Client: The target is a MORN repeat variant from Salipaludibacillus aurantiacus: MVKYNVVKIEYHDKNGKKIKFDCQDVELFDNTPEYTGYWSAERVTYKDFRLTEKNRSQFIFYTDQHIRLEGRGAVQSNGQNGYSIIGEGELVRK

The starting binder is this nanobody: QVQLQESGGGLVQAGGSLRLSCAASGTIVSSNPMGWYRQAPGKQREWVAGILKSGITLYADFVKGRFTISRDNAKNTVFLQMNSLKPEDTAVYYCNRALFGQKLSDLPWGKGTQVTVSS

Predicted structure:
């Protein structure tokens, strides 16, 4: 399992509009086959946020190490305006 | 303590269909992401499908629209409808909570249900 600190997230909403937002305390986990799921971004907080639980999208993650990672996933609400983004395929480094 | 009972497996010819069921206790199906996994002989257990708390469904790429995960919250039960089955789908199928970032070996697995697809 590889862990990244995410500083920015980008995706397209259901209307095709590009959304980009800055992050604090967001961790991106890239799982190996012995772990549950492909990848997840955790503790995505609700501030100036347009994500909905019905969003399935291609997400782009920008890390504090200047690494860019992309993957298809869906949003899960954790309550208190917190979210997870759950992957359904490989996370690709760019 | 989480307990999971898988059922609905069997022997089916290629192109056929099966519907798997997973009765859960000690966890609330509607309050957790849930998933299906499979393990063929000599292979590692692999994720097949997931259903999030919101009801959004996720699928491994090899599913290619052939399987559908669903749930019945009143019965605390998760289902996997498998259509257009292929011999390579032969495996023991398991359900579990889809707790991301945990080792599969640390989860409380049920006995699974055998699916065998003949050519």
């Amino acid at each position: 399992m590889v862990k990244y600190n995410v500083v920015k997230i980008e995706y397209h909403d259901k209307n095709g509009k590009k959304i980009k937002f800055d992050c604090q305390d967001v961790e991106l986990f890239d799982n190996t086959p012995e772990y549950t799921g492909y990848w997840s971004a955790e503790r995505v907080t609700y501030k100036d946020f347009r994500l909905t639980e019905k969003n399935r999208s291609q997400f782009i993650f920008y890390t504090d190490q200047h690494i860019r990672l992309e993957g298809r996933g869906a949003v899960q609400s954790n309550g208190q305006n917190g979210y997870s983004i759950i992957g359904e395929g490989e996370l690709v480094r760019k | 303590q989480v307990q999971l009972q898988e059922s609905g497996g069997g022997l089916v010819q290629a192109g056929g269909s099966l519907r798997l069921s997973c009765a859960a206790s000690g966890t609330i199906v509607s309050s957790n992401p849930m998933g299906w996994y499979r393990q063929a002989p000599g292979k590692q257990r692999e994720w097949v499908a997931g259903i999030l708390k919101s009801g959004i469904t996720l699928y491994a790429d090899f599913v290619k629209g052939r399987f559908t995960i669903s749930r019945d919250n009143a019965k605390n039960t998760v289902f996997l409808q498998m259509n257009s089955l292929k011999p390579e789908d032969t495996a023991v199928y398991y359900c579990n909570r889809a707790l991301f970032g945990q080792k599969l070996s640390d989860l409380p697995w049920g006995k699974g249900t055998q699916v065998t697809v003949s050519s």

Consultant: The structures and binding effects here are model predictions, so experiments might show something different.

Client: Is binding preserved, improved, or reduced with leucine in place of the binder's Ile56, phenylalanine in place of Leu58 and tyrosine in place of Leu104?

Consultant: Greatly reduced, in the prediction. In the parent sequence, CDR2 residue Ile56 rests against target Lys54, and Leu58 against target Ile86 and Glu88. Leu104, in CDR3, lies along target Glu34, Tyr35 and Thr36. The mutant has no reliable placement, so its contacts cannot explain the loss.

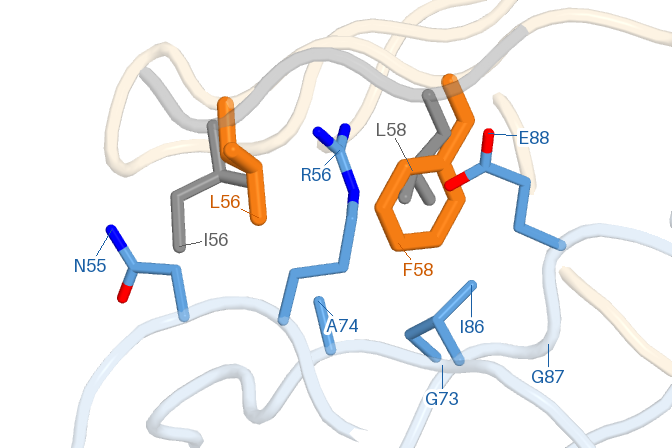
Phenylalanine in place of Leu58 and leucine in place of Ile56 near target Ile86 and Glu88, with old side chains gray, new ones orange and target residues blue. Each close-up shows one of several predicted models, with close polar atoms joined by dashes; the text goes by what most predictions agree on, which may be fewer bonds.

Client: Could you check whether threonine in place of Ile56 and isoleucine in place of Leu104 give the target a stronger partner?

Consultant: No, a far weaker one is predicted, with no convincing complex. The binder's Leu104 shares a backbone hydrogen bond with target Glu34. Isoleucine branches closer to the backbone and might disturb that pairing, though the threonine could equally be responsible.

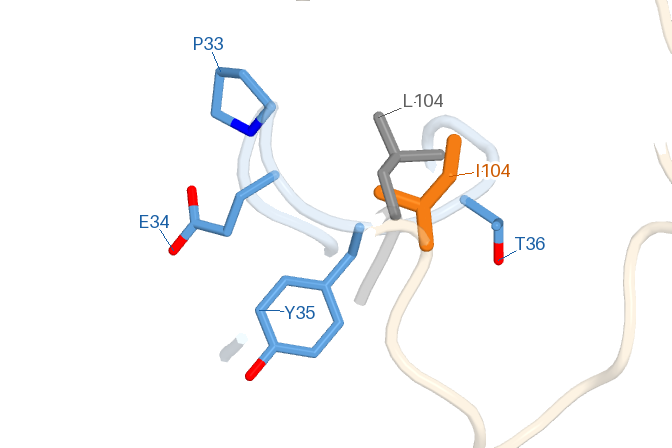
Isoleucine in place of Leu104, overlaid on the parent pose beside target Glu34, Tyr35 and Thr36.

Client: Does binding survive proline in place of Leu52 and threonine in place of Lys103 intact?

Consultant: No, predicted binding weakens sharply, and the placement becomes uncertain. Leu52 in CDR2 normally meets target Gln76 and Ile86, while Lys103 in CDR3 leans on target Tyr35. Both replacements have less reach, and proline may also distort CDR2.

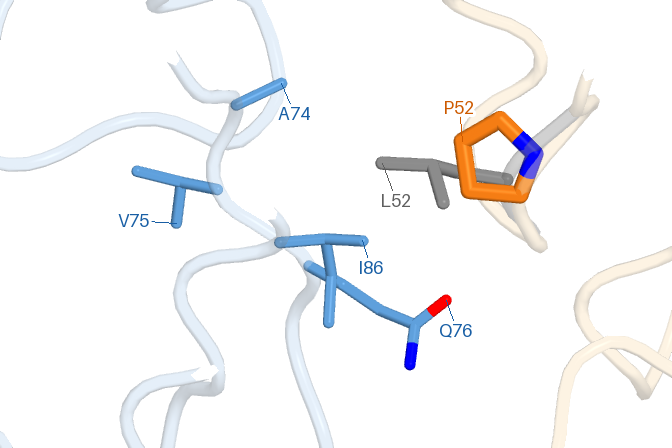
Proline in place of Leu52, overlaid on the parent pose near target Gln76 and Ile86.

Client: What happens to binding with arginine in place of both Ser54 and Leu104?

Consultant: It is predicted to fall steeply, leaving no dependable structure. In the parent sequence, Ser54 in CDR2 only grazes target Glu53 and Val75, while Leu104 contacts target Glu34. Nearby acidic residues evidently do not guarantee that positive charges help.

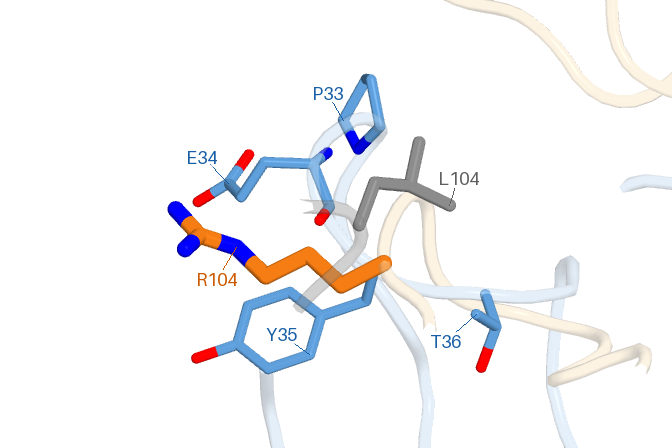
Arginine in place of Leu104, overlaid on the parent pose beside target Glu34, Tyr35 and Thr36.

Client: Do serine in place of Thr57 and tyrosine in place of Leu58 make a stronger partner?

Consultant: No, a much weaker one in the model, without a settled position. Thr57 hydrogen-bonds to target Arg56 through its backbone, which serine could also do. That casts suspicion on fitting tyrosine's ring against target Ile86 and Glu88, but neither mutation is isolated.

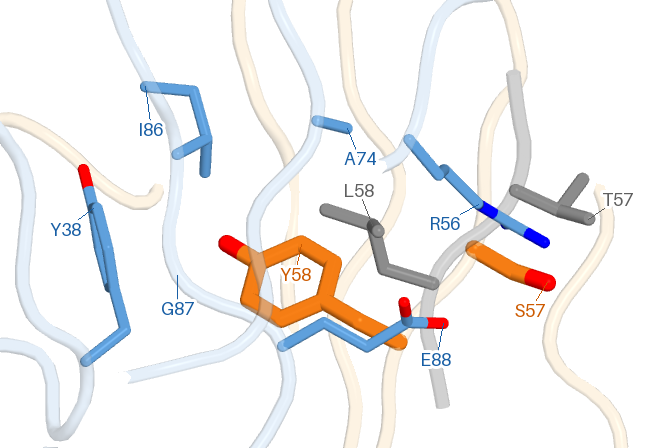
Tyrosine in place of Leu58 and serine in place of Thr57, with target Arg56, Ile86 and Glu88.

Client: Does binding survive tryptophan in place of Ile56 and leucine in place of Gln102?

Consultant: No, it is expected to weaken greatly. Tryptophan adds considerable bulk beside target Lys54, and leucine alters a CDR3 position whose backbone bonds to target Thr36. With no trustworthy mutant structure, the cause stays open.

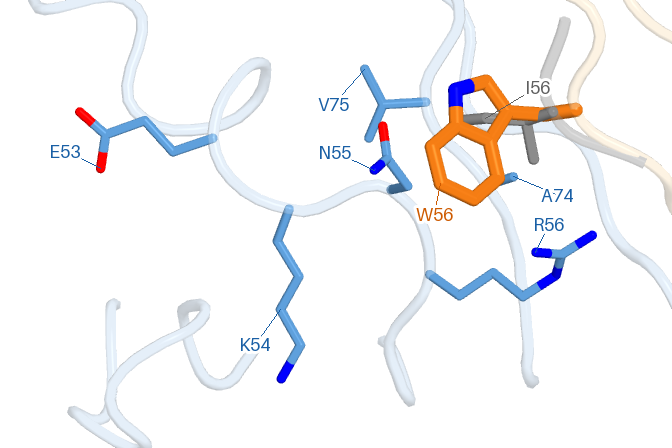
Tryptophan in place of Ile56, near target Glu53, Lys54 and Asn55.

Client: Is binding preserved, improved, or reduced with leucine in place of Ile56 and glutamine in place of Leu58?

Consultant: Heavily reduced, the model says, so the starting design remains the parent sequence. Glutamine's polar amide may suit target Ile86 poorly, and leucine reshapes the contact with target Lys54. No clear binding arrangement emerges to confirm either idea.

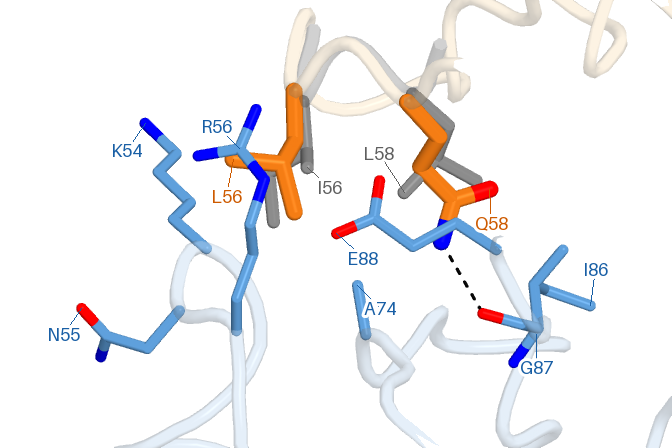
Glutamine in place of Leu58 and leucine in place of Ile56, with target Lys54, Ile86 and Glu88.

Client: Could you check whether methionine in place of Ala98 and proline in place of Leu104 give a stronger partner?

Consultant: Yes, a stronger one is predicted, and both mutations enter the parent sequence. Ala98 in CDR3 has no consistent contact, whereas methionine reaches the ring of target Tyr38. Proline stays against target Glu34 and Tyr35, but the backbone bond to Glu34 goes. The binder's Gln102 also loses its bonds to target Thr36, and Lys103 its hold on target Tyr35. New nonpolar contact or a stiffer loop may outweigh those losses.

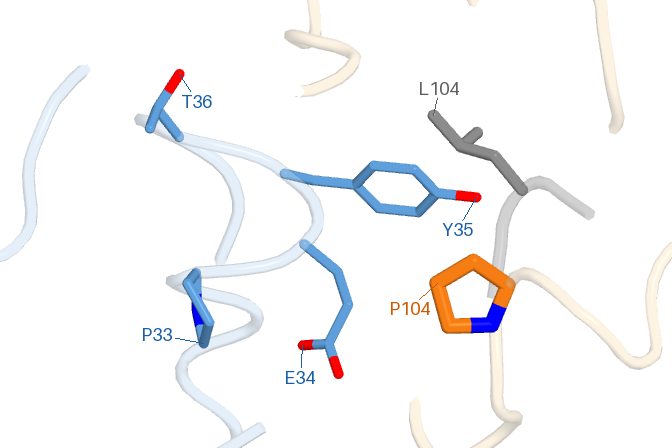
Proline in place of Leu104, beside target Glu34, Tyr35 and Thr36.

Client: Does binding survive arginine in place of Leu58, valine in place of Leu99 and threonine in place of Gly101?

Consultant: No, it weakens in the prediction. Arginine forms a salt bridge with target Glu88 but gives up target Ile86. In CDR3, faint contacts become a backbone bond from Val99 to target Tyr38 and contact between Thr101 and target Phe29. However, the binder shifts, losing the backbone bonds from Thr57 and Tyr59 to target Arg56 and Glu88, which may cost more than it gains.

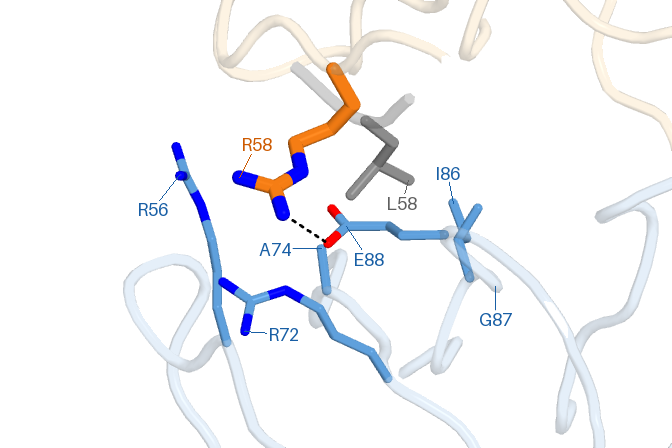
Arginine in place of Leu58, near target Ile86 and Glu88.

Client: How does binding respond to threonine in place of Lys53 and isoleucine in place of Leu99?

Consultant: It is predicted to improve, and both are carried forward. Threonine keeps lysine's contact and backbone bond with target Gln76, and its hydroxyl adds a hydrogen bond there. Leu99 only brushes target Tyr38, while Ile99 bonds through its backbone to target Thr36. The binder's Ala60 also gains contact with target Tyr38. Either mutation could account for the benefit.

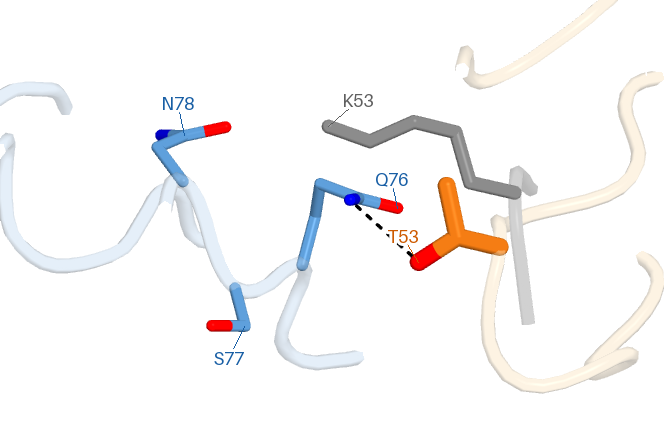
Threonine in place of Lys53, beside target Gln76, Ser77 and Asn78.

Client: Do threonine in place of Tyr59 and tryptophan in place of Phe100 give a stronger partner than the parent sequence?

Consultant: No, a roughly equivalent one is predicted, and neither is kept. Thr59 makes a backbone bond to target Glu88, which Tyr59 scarcely reaches in this parent. Tryptophan retains phenylalanine's contacts with target Ser40 and Ile86, trading target Thr36 for a hydrogen bond to target Glu42. A larger aromatic seems tolerated here.

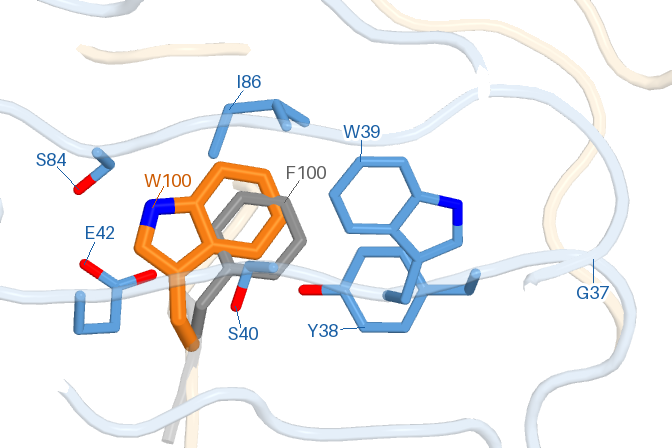
Tryptophan in place of Phe100, with target Ser40, Glu42 and Ile86.

Client: Does binding survive aspartate in place of Leu52 and glycine in place of Ser54?

Consultant: No, modelled binding drops drastically, with no credible placement. Leu52 now sits against target Ala74, and Ser54 against target Glu53. Aspartate would put charge on a nonpolar spot, while glycine removes a side chain and may loosen the loop.

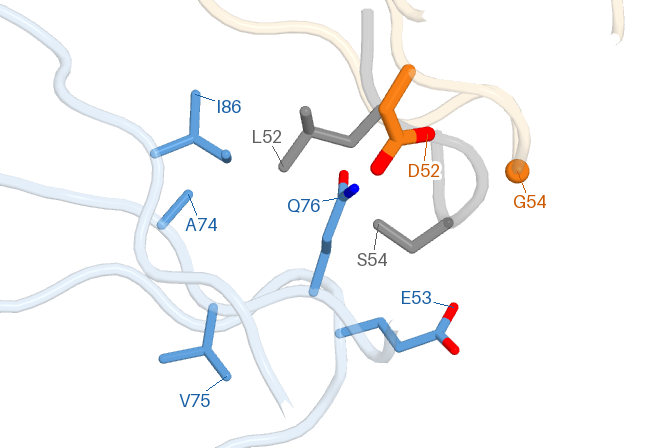
Aspartate in place of Leu52 and glycine in place of Ser54, near target Glu53 and Ala74.

Client: Is binding preserved, improved, or reduced with arginine in place of Pro33 and threonine in place of Gln102?

Consultant: Preserved, approximately, in the prediction, so the parent sequence stands. Pro33 in CDR1 touches target Gln76. Arginine makes a salt bridge to target Glu42, hydrogen-bonds to target Gln76 and Ser84, and meets target Ile86. Position 102 stays peripheral. Lost CDR2 contacts, including those with target Ala74 and Lys54, may cancel the gains.

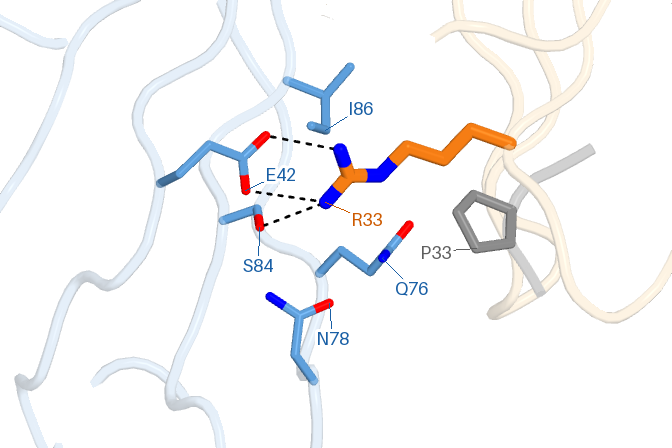
Arginine in place of Pro33, with target Glu42, Gln76, Ser84 and Ile86.

Client: Do phenylalanine in place of Leu52, glycine in place of Ser54 and valine in place of Ile56 make a stronger partner?

Consultant: No, a far weaker one is computed. Phenylalanine meets target Gln76 and Ile86 instead of Ala74, and glycine loses target Glu53. Ile56 spans target Glu53, Lys54, Asn55 and Ala74, but the smaller valine keeps only Lys54. The binder shifts and Thr53 loses its backbone bond to target Gln76, suggesting that CDR2 needs a precise shape.

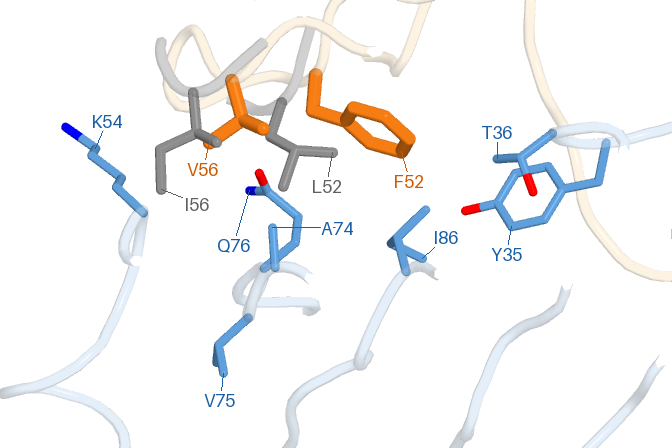
Valine in place of Ile56 and phenylalanine in place of Leu52, with target Lys54, Ala74, Gln76 and Ile86.

Client: Does binding survive isoleucine in place of Leu58 and threonine in place of Ile99 intact?

Consultant: No, it is predicted to weaken. Ile58 still contacts target Ile86 and Glu88, but Thr99 loses the backbone bond to target Thr36. Framework Trp47 also parts from target Tyr38 and Glu88, so modest mutations may unsettle contacts elsewhere.

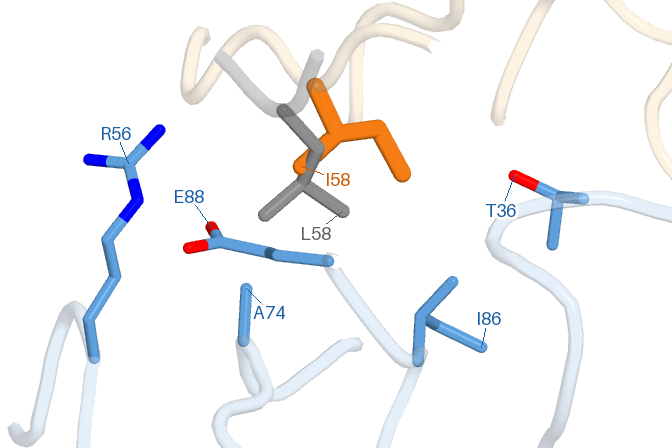
Isoleucine in place of Leu58, beside target Ile86 and Glu88.

Client: What becomes of binding with proline in place of Leu58 and valine in place of Phe100?

Consultant: It is greatly reduced in the model, and no reliable complex forms. Both original residues touch target Ile86, with Phe100 also covering target Thr36 and Ser40. Smaller side chains probably leave that surface underfilled, and proline may strain the backbone.

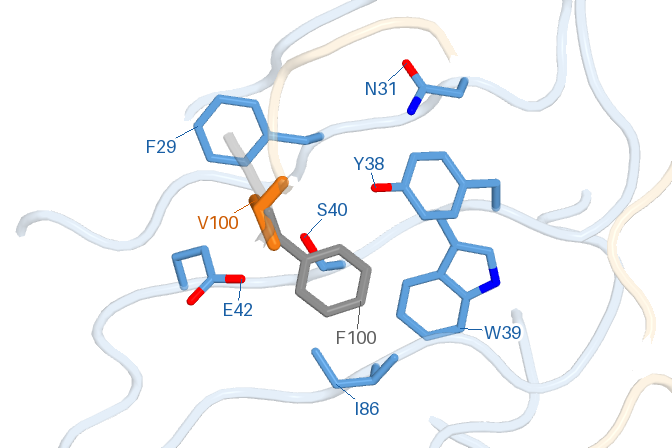
Valine in place of Phe100, near target Tyr38, Ser40 and Ile86.

Client: Could you check whether lysine in place of Leu52 and isoleucine in place of Ser54 give a stronger partner?

Consultant: No, a much weaker one is expected. Lysine brings charge toward nonpolar target Ala74, and isoleucine brings greasy bulk toward acidic target Glu53. Both are plausible mismatches, although the mutant's position is too uncertain to tell.

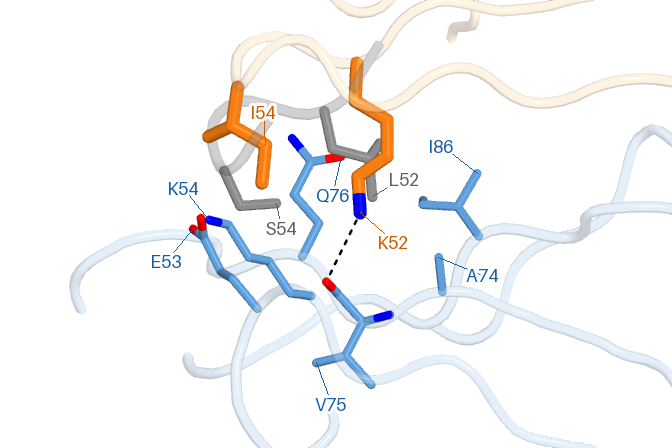
Lysine in place of Leu52 and isoleucine in place of Ser54, near target Glu53 and Ala74.

Client: Does binding survive isoleucine in place of Pro33 and arginine in place of both Gly101 and Lys103?

Consultant: Yes, and it is predicted to improve, so all three are kept. Isoleucine retains proline's contact with target Gln76 and adds nonpolar target Ile86. Gly101 merely skims target Phe29, whereas arginine lies against that ring and forms a salt bridge with target Glu27, despite the like charge of target Arg43 nearby. Arg103 makes no lasting contact, where lysine grazes target Tyr35. Framework Tyr37 also gains a hydrogen bond to target Tyr38. No single mutation can be credited.

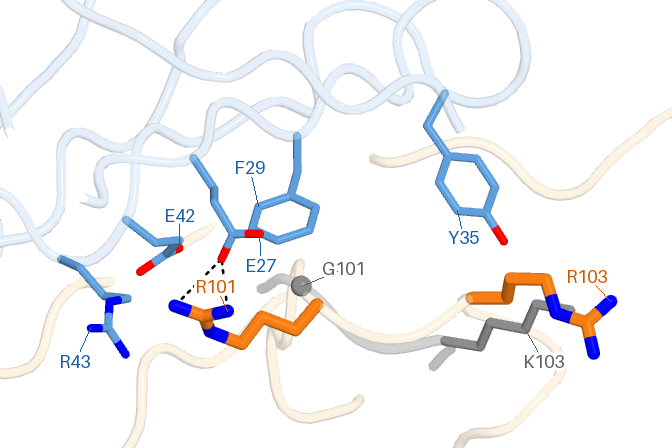
Arginine in place of Gly101 and Lys103, with target Glu27, Phe29, Tyr35 and Arg43.

Client: Which design is best overall?

Consultant: That mutant, predicted to bind far better than the starting nanobody: QVQLQESGGGLVQAGGSLRLSCAASGTIVSSNIMGWYRQAPGKQREWVAGILTSGITLYADFVKGRFTISRDNAKNTVFLQMNSLKPEDTAVYYCNRMIFRQRPSDLPWGKGTQVTVSS

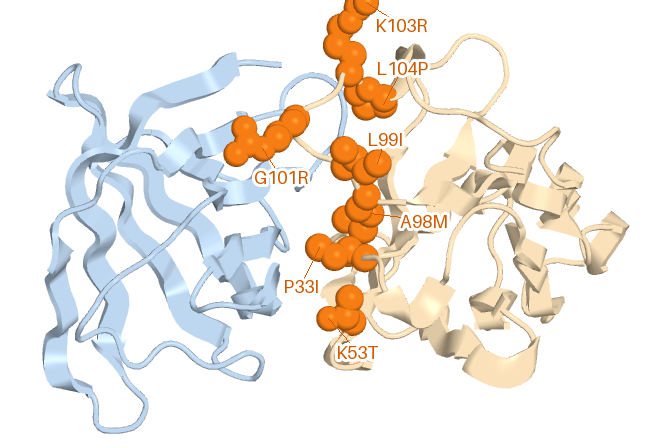
The whole final complex, with the target pale blue, the binder pale orange and side chains that differ from the start as orange spheres.

Client: What does this target want from a binder?

Consultant: The predictions favor nonpolar side chains around target Ile86, supplied by the binder's Ile33, Leu52, Leu58 and an aromatic at 100. They also favor surrounding target Tyr38 with the binder's Tyr37, Trp47, Met98 and Pro104. A small hydrogen-bonding residue at 53 appears to suit target Gln76, and arginine at 101 to suit target Glu27 and Phe29.

They argue against disturbing the binder's Leu52, Ser54, Ile56 and Leu58, since every mutant altering any of them fares worse, and against gaining a salt bridge at the expense of CDR2 contacts. Because the mutations always come in groups, each preference remains an inference.